Antibody Fv design against a Thermococcaceae nucleotidyl transferase domain protein

The target is a polymerase nucleotidyl transferase domain-containing protein from Thermococcaceae, and the sequence used may be a single domain of it. The site is a largely helical surface rich in glutamate, together with an adjoining loop and the start of a strand.

Target sequence: MNSREKLIKELIERGRKQYLMIKNYHLYLPSIKKACEKIFGNCEVYVFGSVLTGKFTAGSDVDLLIKVPNPPKSLRAKAEVEAKIEELAGLPDYHPFEFHIVDEEGFKWYVEKLKIKLKRVS

Starting Fv: VH: EVQLVQSGAEVKKPGESLKISCKGSGYSLNIRVVGWVRQMPGKGLEWMGIIYFRQGATRYSPSFQGQVTISADKSITTAYLQWSSLKASDTAMYYCARFRLIDFSWQMDLWGQGTLVTVSS VL: DIVMTQTPLSSPVTLGQPASISCRSSQSLLKSNGINFLSWLQQRPGQPPRLLIYEASNRASGVPDRFSGSGAGTDFTLKISRVEAEDVGVYYCMQTIQYPYTFGGGTKVEIK

Folding the sequences together gives this model.
Amino acid sequence: MNSREKLIKELIERGRKQYLMIKNYHLYLPSIKKACEKIFGNCEVYVFGSVLTGKFTAGSDVDLLIKVPNPPKSLRAKAEVEAKIEELAGLPDYHPFEFHIVDEEGFKWYVEKLKIKLKRVS
Amino acid sequence: EVQLVQSGAEVKKPGESLKISCKGSGYSLNIRVVGWVRQMPGKGLEWMGIIYFRQGATRYSPSFQGQVTISADKSITTAYLQWSSLKASDTAMYYCARFRLIDFSWQMDLWGQGTLVTVSS
Amino acid sequence: DIVMTQTPLSSPVTLGQPASISCRSSQSLLKSNGINFLSWLQQRPGQPPRLLIYEASNRASGVPDRFSGSGAGTDFTLKISRVEAEDVGVYYCMQTIQYPYTFGGGTKVEIK
Repeated sequence: MNSREKLIKELIERGRKQYLMIKNYHLYLPSIKKACEKIFGNCEVYVFGSVLTGKFTAGSDVDLLIKVPNPPKSLRAKAEVEAKIEELAGLPDYHPFEFHIVDEEGFKWYVEKLKIKLKRVS
Repeated sequence: EVQLVQSGAEVKKPGESLKISCKGSGYSLNIRVVGWVRQMPGKGLEWMGIIYFRQGATRYSPSFQGQVTISADKSITTAYLQWSSLKASDTAMYYCARFRLIDFSWQMDLWGQGTLVTVSS
Repeated sequence: DIVMTQTPLSSPVTLGQPASISCRSSQSLLKSNGINFLSWLQQRPGQPPRLLIYEASNRASGVPDRFSGSGAGTDFTLKISRVEAEDVGVYYCMQTIQYPYTFGGGTKVEIK
């Protein structure tokens, strides 16, 4: 198998793994919530978007709205917090989860302006 | 089994550009955060900066801000350190290291073999 | 920037005897969660550094139990209970409590 064929097969397998994670997203939510609690103390985790409707592809995201008292304020702080969540939750390097980390005011923005349907992670 | 493999030694002249690489090698890699460390000949270690692969964000030591560029290509698990115009004072060994969250803190638990950069007239 | 000061600069030791290395930081490395963000690295001659001790007192994977770390706040110590030939090298403390991360100047351990 030449280098190009090997790369193509790797991309296909990556897509398959991501699709399976999206399909089975609920299995990862307890670990993600525990990670957020360890980082922030108080947190509420909600799912929204295409995974709730079942209309998703391998390129889709699993959108998580994470309400905490003191969310990261800069892009660098956000990157560090997200990396911590990924490490603590044991997520693979390529995963479909998108973390929307907000305070109470940001949470109201999502609910009131976007009027999105939320599913709370217990 | 899991390794960070750096590009080979470089001999350059002042004013030339250079891009050195740090590639994750081995099965089941977990490389999310990579840092660069300088060691000048006969001297100690200096933290240069880090990059978060998935997020693309970088953070530099103030001493290196604007002096180097840290970048990554996450599709091939590779970090880069780059100079637009080398100086003789850039002569040093450069290490990359993976940061892992161990218990409560980030740790450089996996190091590359180093890339010796020599800049002389 | 947090200044990390190591003493001694050089520690010649008779084989089989203990060695003790001090690291002092210009600011506390203790966070409110009770964790000290202090690491020790070992660099053997001609090799890259390796992680030895993390969070002041925890040995990294594969590190022999003759290495121990202690201290809190601004004062930390690395001890080698019985120095072996393979322990020759330079030892660095490093803080990761705040950017920029900084290292101590290093302590060279050598056999006399």

None of these binders has been made or tested, so all structures and binding effects are predictions. Binder residues carry H: for the heavy chain or L: for the light chain, and residues without a prefix belong to the target. Numbering is sequential along each chain and follows no antibody scheme.

In the starting model, H:R32, H:R54 and H:R100 form salt bridges with target glutamates, while H:Y52, H:L101 and H:W106 lie along the helix between A79 and L88. Each step mutates the parent, meaning the best design so far, and is compared with it.

Step 1. With R to H at position H:54, predicted binding drops. In the parent, this CDR-H2 arginine forms salt bridges with E86 and E98, hydrogen bonds to the backbone of H95 and F97, and both rests against and hydrogen bonds to H95 itself. Histidine is shorter and mostly neutral, so it probably cannot maintain this network. The variant has no reliable placement on the target, and the parent stays.

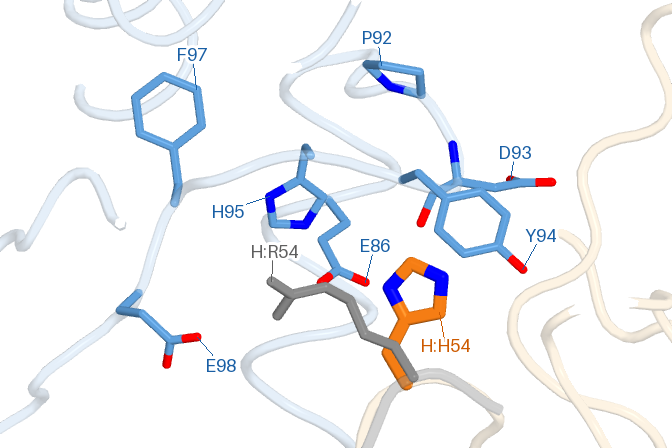
R to H at position H:54, overlaid on the parent's pose near E86, H95, F97 and E98, with the old side chain gray, the new one orange and target residues blue. Each close-up shows one of several predicted models, with close polar atoms joined by dashes; the discussion ignores those that don't recur across predictions.

Step 2. The model suggests that A to V at position H:57 leaves affinity much higher than before. Alanine at this CDR-H2 position only grazes L75 and A79, whereas valine packs against both and against R76. Its extra methyl groups likely fill a gap beside the helix. Elsewhere, H:R32 gains packing with E87, and H:K74 gains a hydrogen bond to the D93 backbone. This variant becomes the parent.

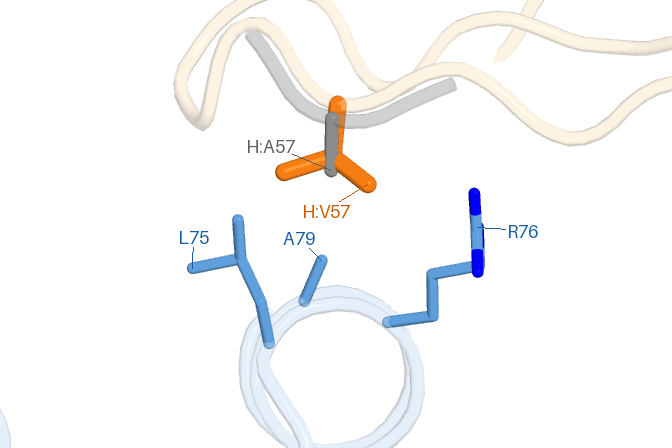
A to V at position H:57, with L75, R76 and A79.

Step 3. The variant with M to Y at position H:108 is predicted to bind far worse and is dropped. Neither side chain at this CDR-H3 position makes steady contact with the target. L:Y99 gains a hydrogen bond to E80, but those from H:K74 to D93 and from the H:L101 backbone to E87 disappear, as does the packing of H:F104 against K38. The bulky ring may act indirectly by shifting the loop.

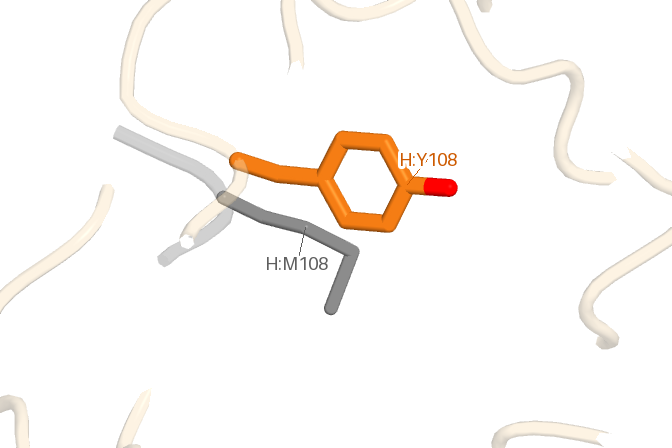
M to Y at position H:108, with no target residue close enough to show.

Step 4. Given N to T at position H:30, modelled binding stays about level. The CDR-H1 asparagine brushes L91 and D93, and threonine brushes E87 and D93. Neither side chain seems to contribute much, and the parent keeps asparagine.

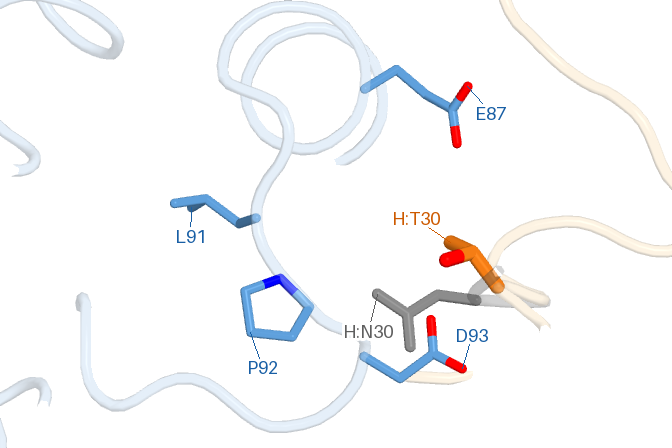
N to T at position H:30, with E87, L91, P92 and D93.

Step 5. The model suggests that T to L at position H:58 lowers affinity. The backbone of this CDR-H2 threonine hydrogen bonds to R76, while leucine retains only a glancing contact there. Threonine may help hold the backbone in a suitable shape for that bond, and it is retained.

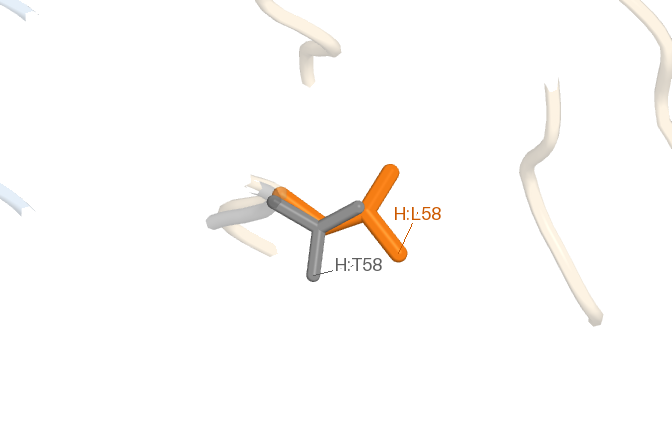
T to L at position H:58, with no target residue near enough to draw.

Step 6. The variant with W to Y at position H:106 is set aside, with far weaker predicted binding. The CDR-H3 tryptophan lies across A83, K84 and E87. Its broad ring system probably covers the alanine and the nonpolar stems of the charged residues better than tyrosine can. The variant cannot be placed with confidence, so its own contacts are unknown.

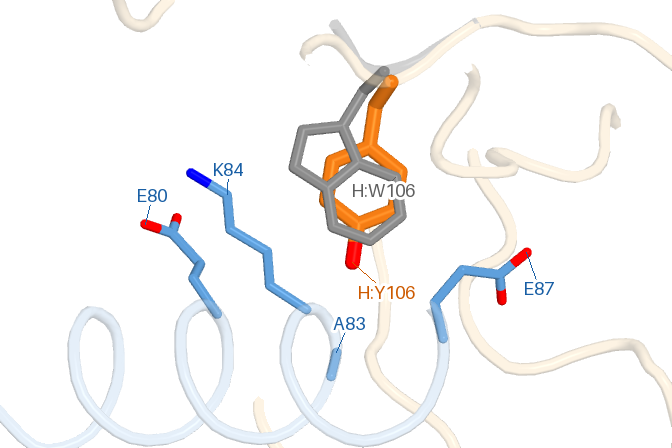
W to Y at position H:106, with E80, A83, K84 and E87.

Step 7. With R to T at position H:54, predicted binding falls sharply. Threonine packs against E86 but makes none of the salt bridges to E86 and E98 or the hydrogen bonds to H95 and F97. A short, neutral side chain appears to lack both the reach and the charge for this spot, so arginine stays.

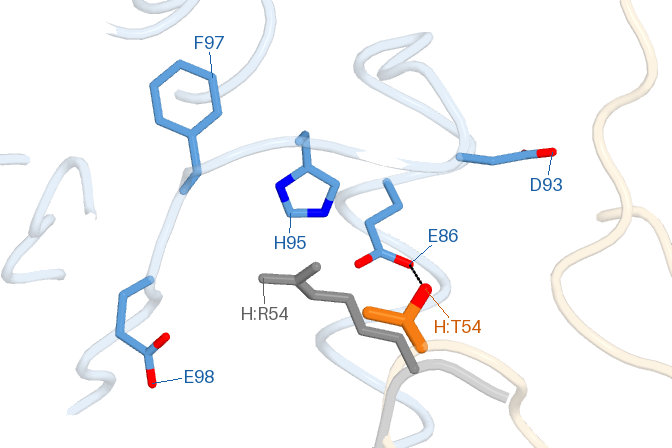
R to T at position H:54, with E86, D93, H95, F97 and E98.

Step 8. According to the model, Y to R at position L:101 leaves affinity higher than before. Neither residue at this CDR-L3 position steadily touches the target, and the contact changes appear on the heavy chain. New hydrogen bonds link the H:N30 backbone to D93, H:Y52 to E80 and H:T77 to Y94, and a close approach of like charges between H:R59 and R76 disappears. H:K74 loses its bond to the D93 backbone and its packing with Y94. Added positive charge may suit the acidic site, or the pose may shift a little, but no direct contact explains the gain. This variant becomes the parent.

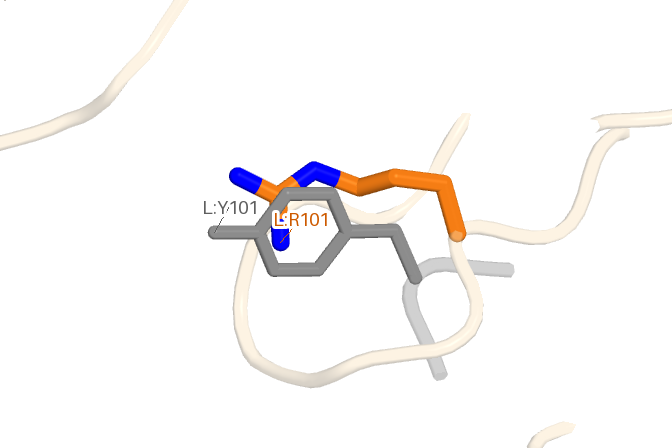
Y to R at position L:101, with no target residue close enough to show.

Step 9. The variant with F to D at position H:104 shows no clear gain or loss in predicted binding. In the current parent, this CDR-H3 phenylalanine has no steady target contact, and aspartate only skims K38. H:R59 again comes close to R76, and H:W106 loses a hydrogen bond to E80, with little net effect. The position seems peripheral, and the mutation is not carried forward.

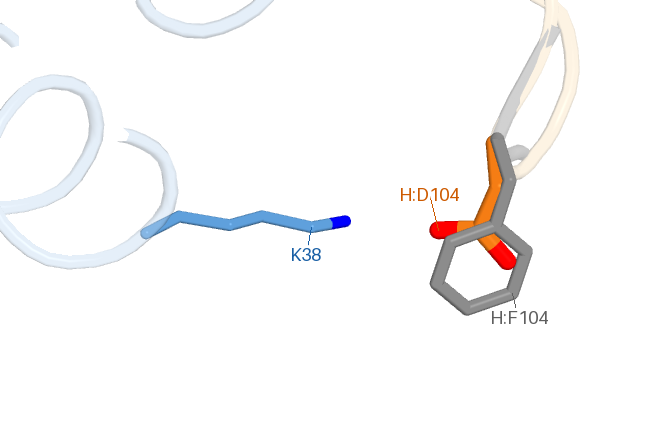
F to D at position H:104, with K38.

Step 10. Given R to Y at position H:54, computed binding drops steeply. No dependable pose emerges for the variant, and the parent stays. Tyrosine is large and can hydrogen bond, but it cannot replace the salt bridges to E86 and E98. Taken with histidine and threonine, this suggests a need for arginine's combination of length, positive charge and multiple hydrogen bond donors.

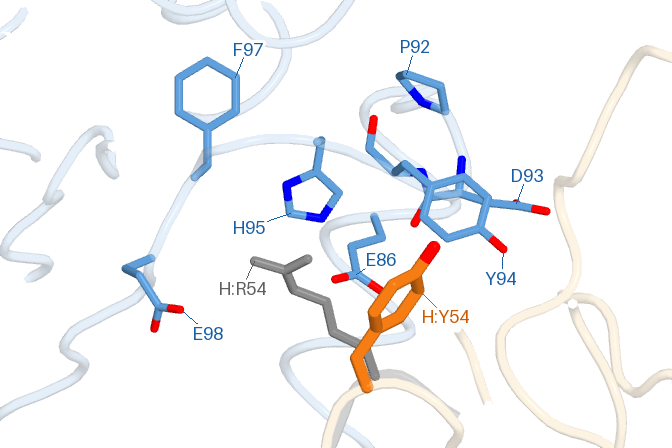
R to Y at position H:54, overlaid on the parent's pose near E86, H95, F97 and E98.

Step 11. The model suggests that M to Y at position H:108, now on the parent carrying L:R101, leaves affinity much lower. The position still has no steady target contact, yet D93 loses its hydrogen bond with H:N30 and its salt bridge with H:R32, and Y94 loses its bond with H:T77. The effect again looks indirect, and methionine is kept.

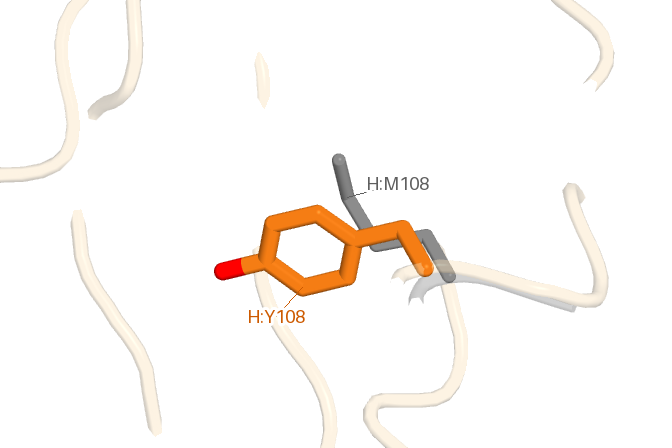
M to Y at position H:108, with no target residue within drawing range.

Step 12. The variant with M to F at position H:108 is expected to bind far worse and is discarded. Phenylalanine makes no steady target contact either. H:R32 trades its salt bridge with D93 for one with E86, and the backbone hydrogen bonds from H:T58 to R76 and H:L101 to E87 are lost. Since phenylalanine lacks tyrosine's hydroxyl, the rigid ring they share is the likely problem.

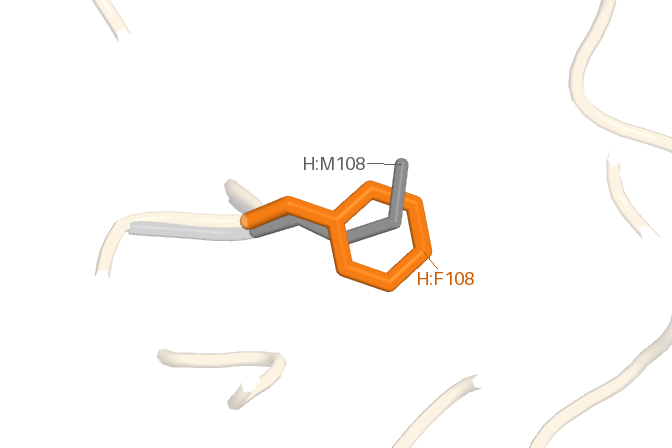
M to F at position H:108, with no target residue near enough to draw.

Step 13. With I to N at position H:31, predicted binding drops. Both versions of this CDR-H1 residue hydrogen bond to D93 through their backbone, but the variant loses the bonds from H:N30 to D93 and H:T77 to Y94. The nonpolar isoleucine may brace the loop and position nearby residues. It stays in the parent.

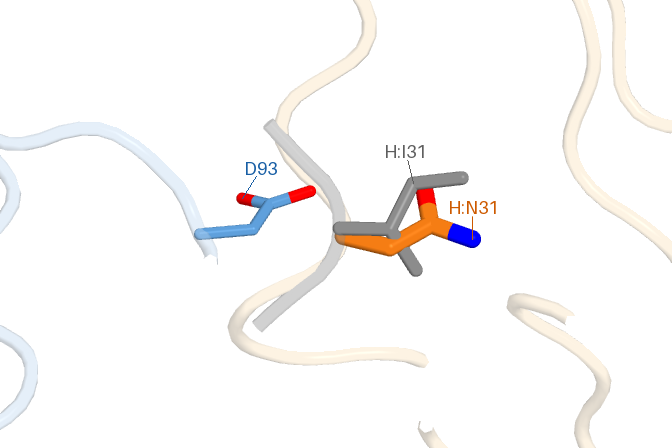
I to N at position H:31, with D93.

Step 14. In the model, R to E at position H:32 leaves affinity far lower than before. This CDR-H1 arginine forms salt bridges with E87 and D93, lies against E86, and hydrogen bonds to the backbone of E86, L91 and P92. Glutamate cannot donate those bonds and is probably repelled by the acidic residues. The variant's position on the target is uncertain, and the parent is unchanged.

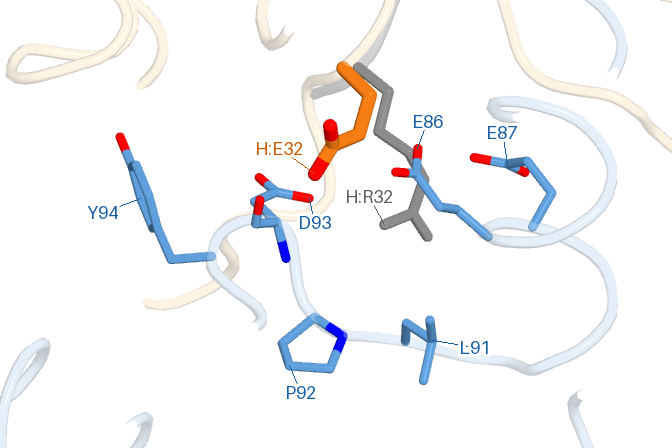
R to E at position H:32, overlaid on the parent's pose near E86, E87, L91, P92 and D93.

Step 15. The variant with Q to H at position H:55 is dropped, as it is predicted to bind much worse. Histidine keeps the CDR-H2 glutamine's packing with A79 and its hydrogen bond to E82, but no longer packs against E82. The neighbouring H:R54 gains a salt bridge with E82 while losing its packing with H95 and its bond to that residue's backbone. H:T77 also loses its bond to Y94. The ring may push the arginine out of its preferred position.

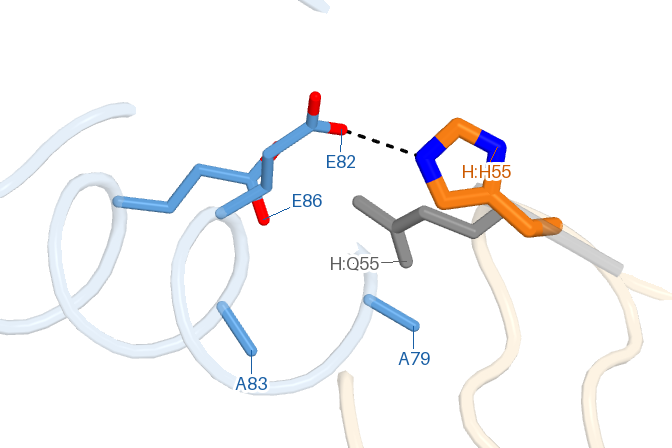
Q to H at position H:55, with A79, E82, A83 and E86.

The best design overall comes from step 8 and carries A to V at position H:57 and Y to R at position L:101. It is predicted to bind far better than the starting Fv, with moderate confidence in the modelled interface.

Final Fv: VH: EVQLVQSGAEVKKPGESLKISCKGSGYSLNIRVVGWVRQMPGKGLEWMGIIYFRQGVTRYSPSFQGQVTISADKSITTAYLQWSSLKASDTAMYYCARFRLIDFSWQMDLWGQGTLVTVSS VL: DIVMTQTPLSSPVTLGQPASISCRSSQSLLKSNGINFLSWLQQRPGQPPRLLIYEASNRASGVPDRFSGSGAGTDFTLKISRVEAEDVGVYYCMQTIQYPRTFGGGTKVEIK

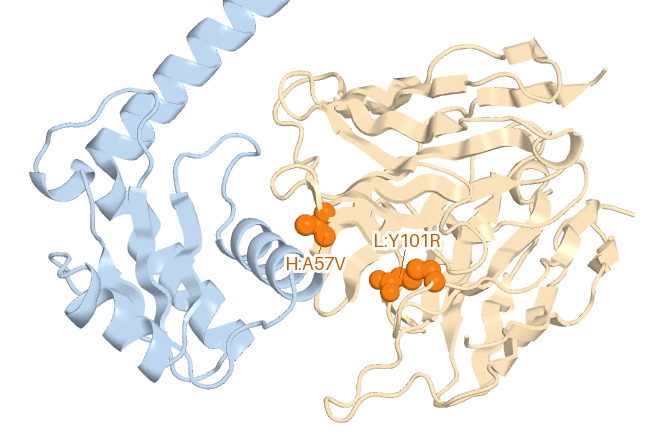
The final complex, with the target pale blue, the binder pale orange, and the side chains of H:V57 and L:R101 as orange spheres.

Against this target, the predictions favor arginines at H:32 and H:54, which between them pair with E86, E87, D93 and E98 and hydrogen bond to nearby target backbone. Along the helix, they favor valine over alanine at H:57 beside R76 and A79, glutamine at H:55 against E82, and a broad tryptophan at H:106 over A83, K84 and E87. H:Y52, H:R100 and H:L101 also contact the helix, though no step varies them.

In supporting roles, the predictions prefer isoleucine at H:31, threonine at H:58, flexible methionine at H:108 and arginine at L:101, while H:30 and H:104 tolerate the mutations tried. They argue against neutral replacements at H:54, negative charge at H:32, histidine at H:55, a smaller ring at H:106 and aromatic bulk at H:108.